Scientist: The target is bacterial ribonuclease HII.

Target sequence: MKVIEQLLIQSGISPIAGVDEAGRGACAGPLVIAAVVLKDPFAPELAPVRDSKEISEGKREEVFELIESIASSISVVIVPAEEVDARGVHAANLDGMRRAVNGLDVIPAYVLTDGYAIEGLGLPNLAVWKGDQVVVSISAASVIAKVTRDRIMRQMDTEFPLYGFAGHKGYITAAHTQALNEHGPCAQHRQSFSNVAALIHKQ

Starting nanobody binder, numbered sequentially: QVQLVETGGGLVQPGGSLRLSCTASGFTISNYMMTWYRQAPGKQRELVAVIFRRPSITNYTDSVRGRFTISRDNTKNMVYLQMNSLKPEDTAVYYCNVGGATSWGQGTQVTVSS

Folding the sequences together gives this model.
């Protein structure tokens, strides 16, 4: 599993796209999906991407810029909270993954995703357990999605300053729950999520 | 001093077009993700469009997709928003910013009168 990109390339299957999302579990803000094609997944300069788990926000911004400079193709889809509510988070995520792959500058020969296969894609694809840790193409997509979403959430904090979005990025935390109980949901909260829905019906 | 200045707003009829400009001074935009936001009367600012360092990587909110085009000219230190097929609901103050930045300029007013 940790060498799947090597096996595909050695079998003549390239280019490979990695796909991942950010914000699936957040009760506020957008869902962001990224697809990334790396020119050479084995290039030594990708070491920071392979080691990008559990790094600081500042370090992740540096890795993001590295990926932007060396990837052969990058595609990003931003799904707002109201679309997540309208479709449901799982369906929105799958649709976002299809849109991200279809937005690449090249048609990938194979697509690797973190956790969930992409139904209805029309291309060979495989879900990899903890793929953002073991598949560098998925790790790159994970960083692109995460940094893009975090930037949006920092700016969202200026518009909705009562919730702490700059810190928790819309995820369910003690601080976020306290703010929701005190102030109620805002326009960026996902009204279909159970914790948010419970507050909307209160008067 | 670091500044982003939005221009090109105005009054247009439904179906009309406008081109907004964002001029950066005090820094270069070439290494940054750039964004357009808008704030309609009585609402908070919302994301409209994103352009990455690579100009081919763009994204749009659903309500403007296919009508608006974000672009950049790094040599002029400028970002643009071409707005076509304008609707009354596009009426807002439009703001340009670096992705993730939390301070805002004056914006430029777009009014679509029916």
């Amino acid at each position: 599993m940790k060498v799947i990109e090597q096996l595909l390339i050695q079998s003549g299957i390239s280019p490979i796209a990695g796909v991942d999302e950010a914000g699936r579990g957040a009760c506020a803000g957008p869902l962001v999906i990224a697809a990334v094609v790396l020119k050479d997944p084995f290039a030594p300069e990708l070491a920071p991407v392979r080691d990008s788990k559990e790094i600081s926000e500042g370090k992740r911004e540096e890795v993001f810029e590295l990926i932007e400079s060396i990837a052969s193709s990058i595609s990003v889809v931003i799904v707002p909270a109201e679309e997540v509510d309208a479709r449901g988070v799982h369906a929105a995520n799958l649709d976002g993954m299809r849109r991200a792959v279809n937005g690449l500058d090249v048609i990938p020969a194979y697509v690797l995703t973190d956790g969930y296969a992409i139904e209805g894609l029309g291309l060979p694809n495989l879900a990899v357990w903890k793929g953002d840790q073991v598949v560098v193409s998925i790790s790159a997509a994970s960083v692109i999605a995460k940094v893009t979403r975090d930037r949006i959430m920092r700016q969202m904090d200026t518009e909705f300053p009562l919730y702490g979005f700059a810190g928790h990025k819309g995820y369910i935390t003690a601080a976020h729950t306290q703010a929701l109980n005190e102030h109620g949901p805002c326009a960026q909260h996902r009204q279909s999520f159970s914790n948010v829905a419970a507050l909307i019906h209160k008067q | 001093q670091v500044q982003l200045v939005e221009t090109g707003g105005g009054l247009v009829q439904p179906g009309g077009s406008l081109r907004l400009s964002c001029t950066a001074s005090g820094f270069t935009i070439s290494n940054y993700m750039m964004t357009w936001y808008r704030q309609a009367p009585g609402k908070q600012r919302e994301l409209v469009a994103v352009i990455f360092r690579r100009p081919s990587i763009t994204n749009y909110t659903d309500s403007v997709r296919g009508r608006f085009t974000i672009s950049r000219d790094n040599t002029k230190n400028m970002v643009y928003l071409q707005m076509n097929s304008l609707k009354p609901e596009d009426t807002a103050v439009y703001y340009c910013n670096v992705g993730g930045a939390t301070s805002w300029g004056q914006g430029t007013q777009v009014t679509v009168s029916s």

The structures and outcomes here are all computed, so every verdict rests on prediction rather than an assay.

The first step makes Thr35Val and Gly100Asp in the binder. Thr35 grazes the target's Gln155, and the Gly100 backbone hydrogen-bonds to that same residue. Is the pair harmful or helpful to the complex?

Colleague: Very harmful, as predicted. No reliable binding arrangement emerges, so the starting design remains the baseline. Aspartate may crowd a loop that needs glycine's flexibility, but valine also removes a hydroxyl, and either could be responsible.

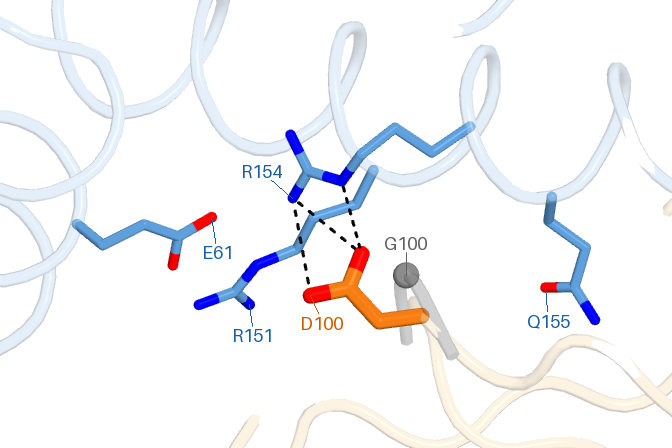
Gly100Asp near target Arg151, Arg154 and Gln155, with the old side chain gray, the new one orange and target residues blue. Dashes in these pictures mark polar contacts in a single prediction; the description keeps to bonds found in a majority of the models.

Scientist: In the binder's CDR2 loop, Arg54 hydrogen-bonds to the backbone of target Glu68 and Ala71, while Ile57 rests against target Ile74. What would you expect Arg54Lys with Ile57Ser to do to binding strength?

Colleague: They are predicted to weaken it greatly. Lysine keeps the charge but lacks arginine's broad hydrogen-bonding head, and serine gives up a hydrophobic contact. Both losses could matter.

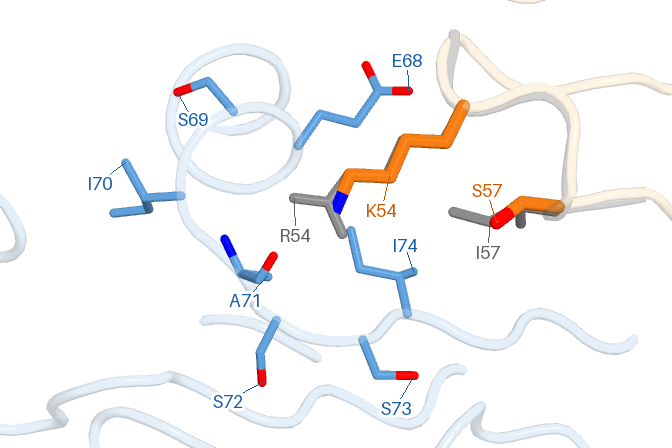
Arg54Lys and Ile57Ser, overlaid on the earlier pose, near target Glu68, Ala71 and Ile74.

Scientist: Binder Asn59 hydrogen-bonds to the backbone of target Val76 and lies against Val77 and Ile78. Binder Gly99, in CDR3, only brushes target Arg151 and Gln155. How do Asn59Leu and Gly99Pro alter recognition?

Colleague: Predicted recognition worsens sharply. Leucine may fit poorly against the target's strand, or proline may force CDR3 out of shape. This step cannot separate the two.

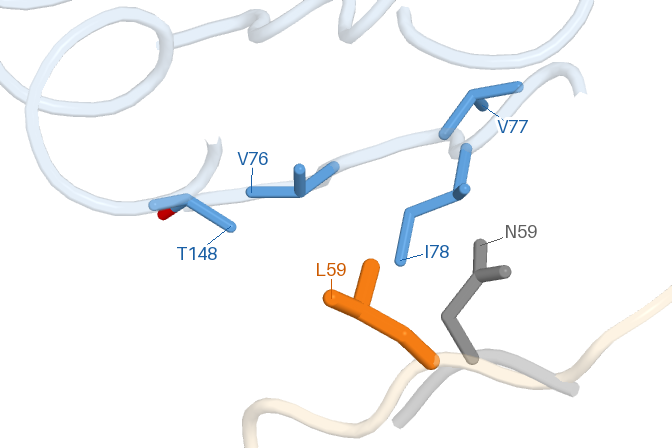
Asn59Leu beside target Val76, Val77 and Ile78.

Scientist: Binder Val50 makes slight contact with target Ile78. Relative to the baseline, would Val50Thr be expected to raise or lower binding?

Colleague: Lower it a great deal, the prediction says. So faint a contact does not explain that. Threonine has nearly the same shape, so perhaps its hydroxyl is unwelcome in a hydrophobic spot.

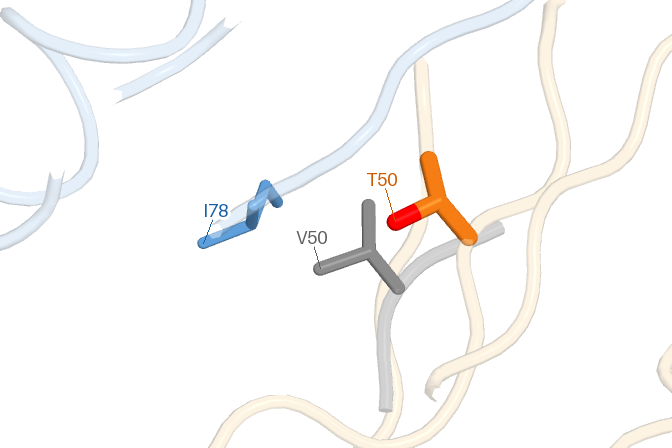
Val50Thr beside target Ile78.

Scientist: Thr102, in the binder's CDR3, sits against Thr158 on a target helix. Is Thr102Ser harmful or helpful?

Colleague: Very harmful in the prediction, which no longer places the binder with confidence. Serine keeps the hydroxyl and loses only a methyl group, suggesting that the methyl supports either the contact or the loop's shape.

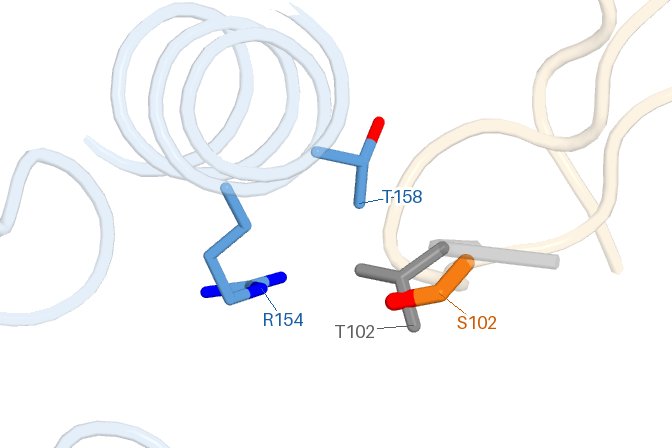
Thr102Ser near target Arg154 and Thr158.

Scientist: The ring of binder Phe52 leans on target Phe64 and Val76. What would you expect from Phe52Leu?

Colleague: Much weaker predicted binding. Leucine is also hydrophobic, but smaller and not flat. This patch seems to need the reach and broad face of an aromatic ring.

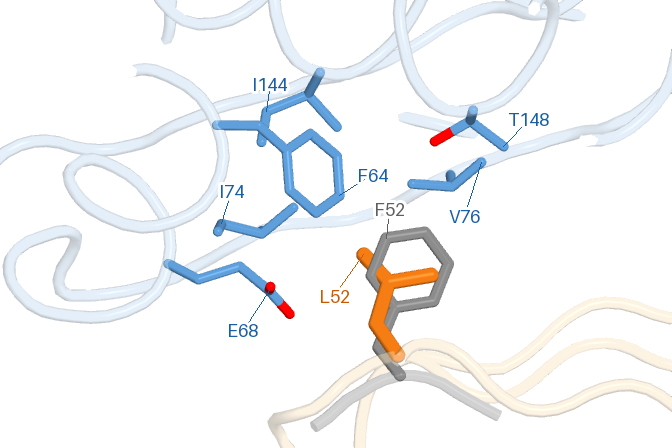
Phe52Leu near target Phe64, Val76 and Thr148.

Scientist: Binder Arg53 lies against target Glu68 and makes a backbone hydrogen bond with it. How does Arg53Glu alter recognition?

Colleague: It becomes far worse in the model. The substitution puts a negative charge near the target's Glu65 and Glu68, so repulsion is the likely cause.

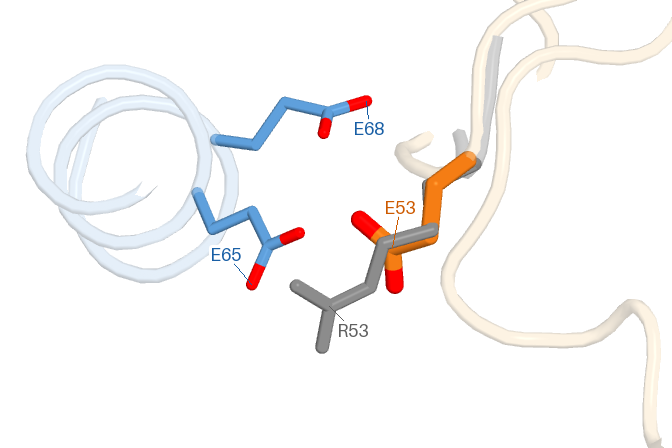
Arg53Glu, overlaid on the earlier pose, near target Glu65 and Glu68.

Scientist: Binder Asn97, in CDR3, is just within reach of target Gln155. Is Asn97Lys predicted to raise or lower binding?

Colleague: It is expected to lower it, and heavily. The binder's Tyr37, Trp104 and CDR3 backbone already surround that glutamine, so a long, charged side chain may have no room.

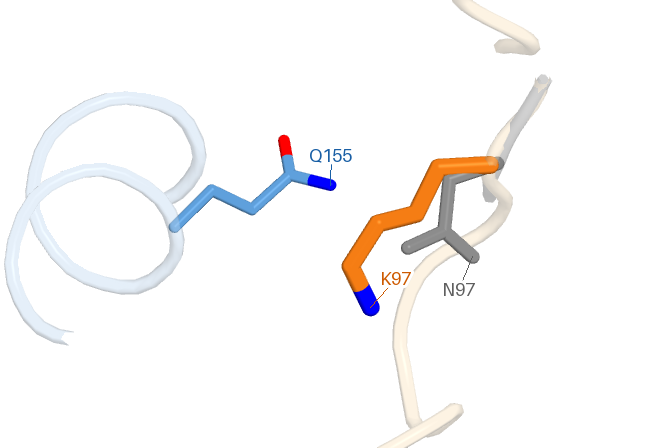
Asn97Lys, overlaid on the earlier pose, beside target Gln155.

Scientist: Binder Ser56 skims target Asp105, and binder Thr102 meets target Thr158. Are Ser56Lys and Thr102Ala together harmful or helpful?

Colleague: They are predicted to do severe harm. Lysine near an aspartate sounds attractive, but alanine strips even more from position 102 than serine does. That could be enough, leaving the lysine's own effect unknown.

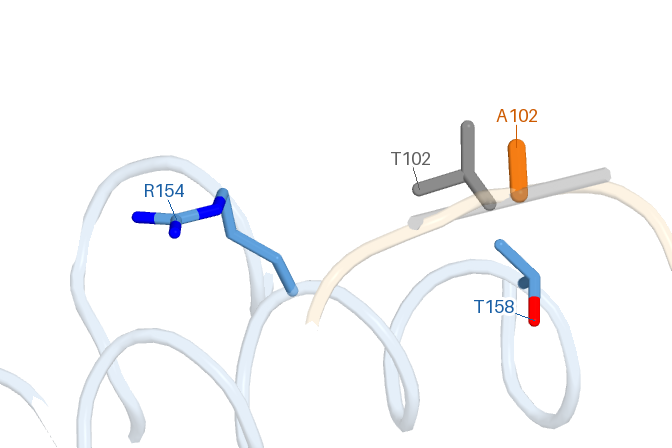
Thr102Ala near target Arg154 and Thr158.

Scientist: What would you expect from Thr35Tyr with Thr102Asn? The binder's Thr35 lightly contacts target Gln155, while its Thr102 rests on target Thr158.

Colleague: A large loss of predicted binding. Tyrosine could overcrowd the Gln155 region, and asparagine lacks threonine's compact, branched shape. The blame cannot be divided.

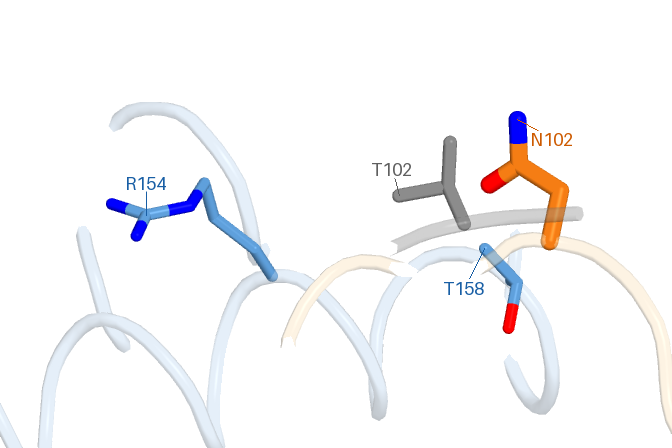
Thr102Asn near target Arg154 and Thr158.

Scientist: Binder Asn97 grazes target Gln155, which the backbone of binder Gly100 hydrogen-bonds. How do Asn97Arg and Gly100Ala alter recognition?

Colleague: Modelled recognition deteriorates badly. Arginine is long and positive, like the lysine tried there, and may meet the same difficulty. Alanine might also strain the loop, though it is not tested alone.

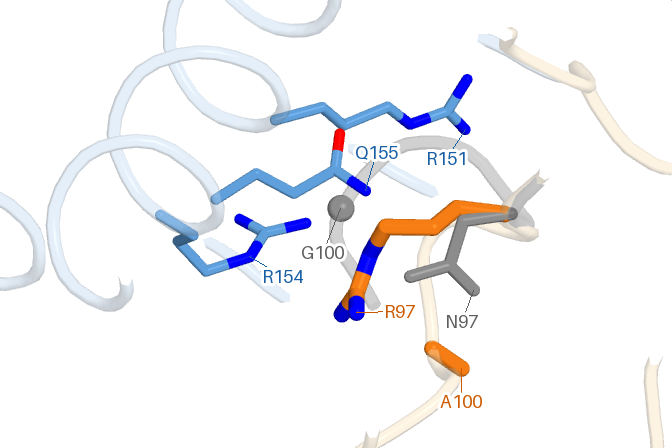
Gly100Ala and Asn97Arg, overlaid on the earlier pose, near target Arg151, Arg154 and Gln155.

Scientist: Binder Asn59 bonds to the backbone of target Val76 and touches Val77 and Ile78, while binder Gly100 bonds to target Gln155. Would Asn59Asp with Gly100Glu be expected to raise or lower binding?

Colleague: Lower it drastically, by prediction. Aspartate puts a charge against hydrophobic residues, and glutamate adds bulk where the backbone approaches the target closely. Either might disrupt the fit.

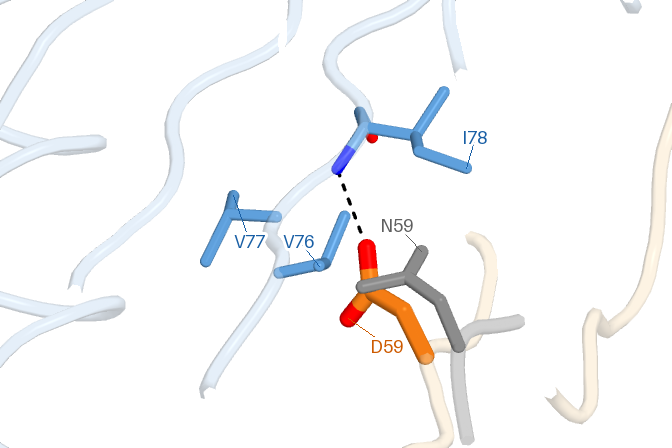
Asn59Asp beside target Val76, Val77 and Ile78.

Scientist: Binder Ile57 contacts target Ile74, and binder Thr102 contacts target Thr158. Is Ile57Thr with Thr102Ser harmful or helpful?

Colleague: Strongly harmful, as computed. Thr102Ser does that by itself, so we learn little about threonine at 57. The baseline is still the starting design.

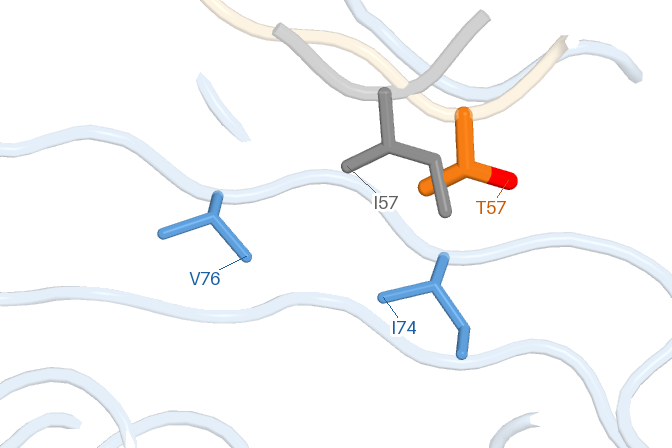
Ile57Thr near target Ile74 and Val76.

Scientist: Binder Gly99 has only glancing contact with target Arg151 and Gln155. What would you expect Gly99Ala to do to binding strength?

Colleague: Probably strengthen it. The prediction is clearly better, and Ala99 joins the baseline. Its methyl group settles against target Arg151, and elsewhere binder Phe52 gains contact with target Glu68 and Ile144. Arginine's long side chain offers a surface for nonpolar contact, so the methyl plausibly fills a small gap, and it may steady the loop too.

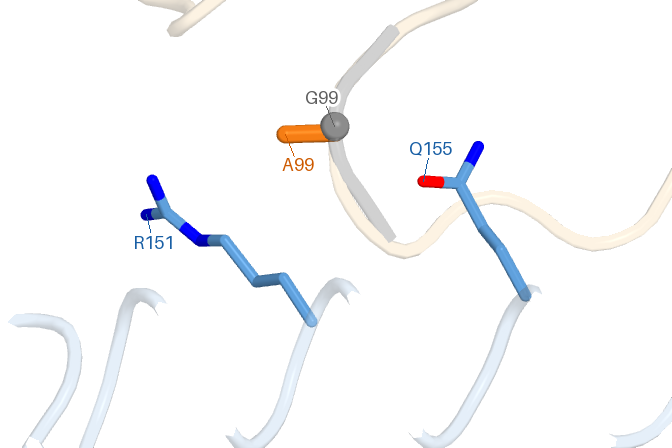
Gly99Ala near target Arg151 and Gln155.

Scientist: Binder Asn97 still only brushes target Gln155. How does Asn97Ser alter recognition?

Colleague: Predicted recognition is about unchanged, so the baseline keeps Asn97. Serine does form a hydrogen bond to Gln155, but a new bond need not bring a net gain. Considering lysine and arginine too, this position seems to tolerate small, neutral side chains better than long, positive ones.

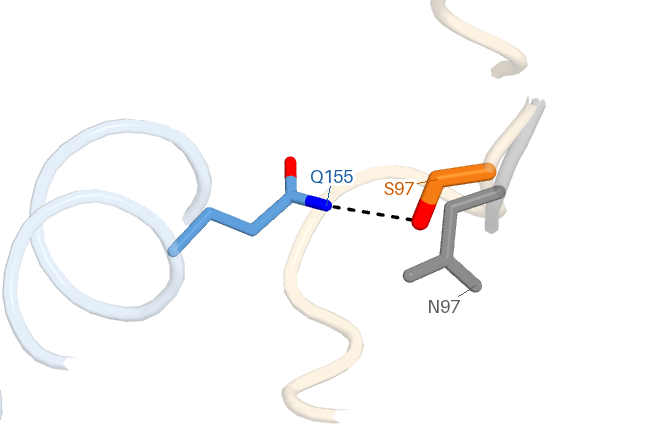
Asn97Ser beside target Gln155.

Scientist: Binder Phe52 now touches target Phe64, Glu68, Val76 and Ile144, and the binder's Gly100 backbone still bonds to target Gln155. Are Phe52Val and Gly100Ser together predicted to raise or lower binding?

Colleague: The prediction is far lower, with no dependable placement of the binder, so neither is kept. Valine is smaller even than leucine and probably leaves the ring's space unfilled. Serine may contribute, but its share is unknown.

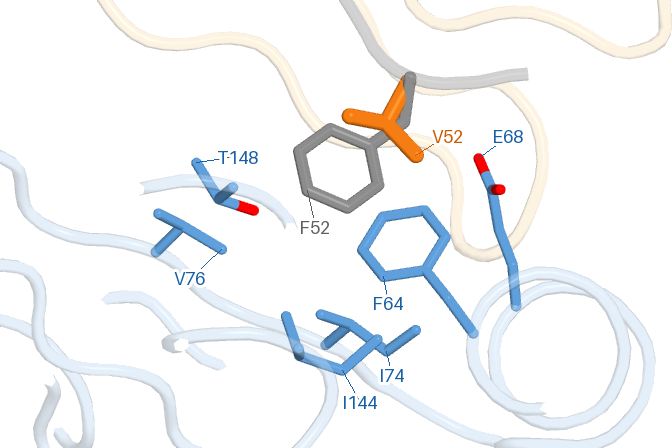
Phe52Val, overlaid on the earlier pose, near target Phe64, Glu68, Val76 and Ile144.

Scientist: With binder Phe52 on that same patch and binder Ile57 against target Ile74, are Phe52Tyr and Ile57Val harmful or helpful?

Colleague: Helpful, the prediction says, and both enter the baseline. Tyr52 keeps target Phe64 and Val76, no longer lies against Glu68 or Ile144, and hydrogen-bonds to target Thr148. Val57 still meets target Ile74. Preserving the ring while adding a polar anchor is an appealing explanation, but the gain belongs to the pair, since neither is tested alone.

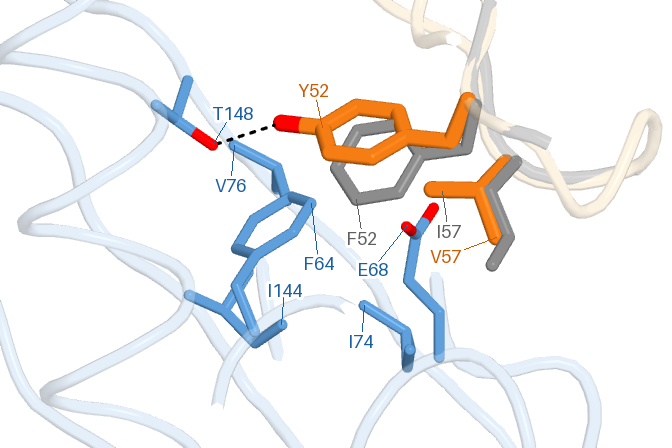
Phe52Tyr and Ile57Val near target Phe64, Ile74, Val76 and Thr148.

Scientist: In this baseline, binder Asn59 hydrogen-bonds to the backbone of target Val76 and rests against Ile78. What would you expect Asn59Val to do to binding strength?

Colleague: Probably strengthen it. The predicted gain is clear, and Val59 is kept. The hydrogen bond disappears, but valine nestles against target Val76 and Ile78, while binder Met33 gains contact with target Thr148. A compact hydrophobic group apparently suits this strand better than the amide does. The earlier leucine may have been too large, or simply undone by the accompanying Gly99Pro.

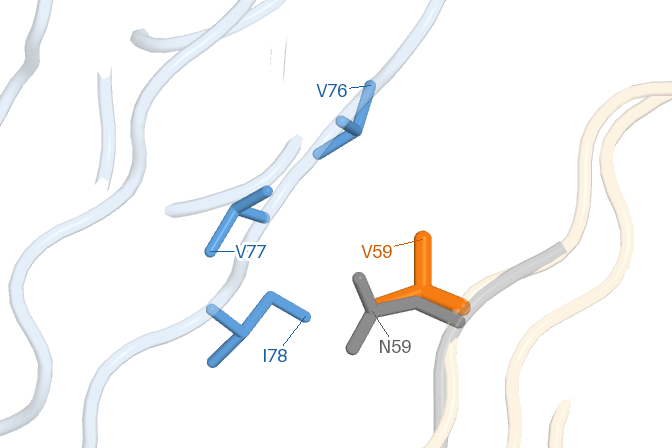
Asn59Val beside target Val76, Val77 and Ile78.

Scientist: Which design is best overall?

Colleague: The one carrying Phe52Tyr, Ile57Val, Asn59Val and Gly99Ala. It is predicted to be far better than the start, with a confidently modelled interface.

Its sequence: QVQLVETGGGLVQPGGSLRLSCTASGFTISNYMMTWYRQAPGKQRELVAVIYRRPSVTVYTDSVRGRFTISRDNTKNMVYLQMNSLKPEDTAVYYCNVAGATSWGQGTQVTVSS

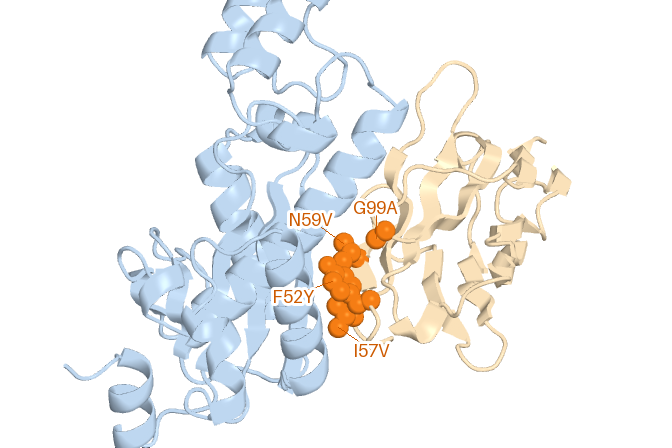
The final complex, with the target pale blue, the binder pale orange and side chains that differ from the start as orange spheres.

Scientist: So what does this target want from a binder?

Colleague: Around the target's Ile74, Val76 and Ile78, the predictions favor compact hydrophobic residues, with valine at binder positions 50, 57 and 59. They favor an aromatic ring at binder position 52 against target Phe64, with tyrosine also reaching Thr148. Binder Arg53 and Arg54 suit the acidic region around target Glu68, the former making salt bridges to Glu65 and Glu68 and the latter bonding to nearby backbone.

Along the target helix bearing Gln155, they favor a close-fitting CDR3: a small, neutral residue at 97, alanine at 99 against target Arg151, and threonine at 102 against target Thr158. Keeping binder Gly100 is prudent, although its replacements all come paired with other substitutions. The binder's framework contributes too, with Tyr37 and Trp104 at target Gln155, Leu47 at Ile152 and Arg45 forming a salt bridge to Glu159, but those positions are untested.

The predictions argue against losing the binder's ring at 52, reversing the charge at 53, putting long, positive side chains at 97, adding a hydroxyl at 50 or trimming the threonine at 102.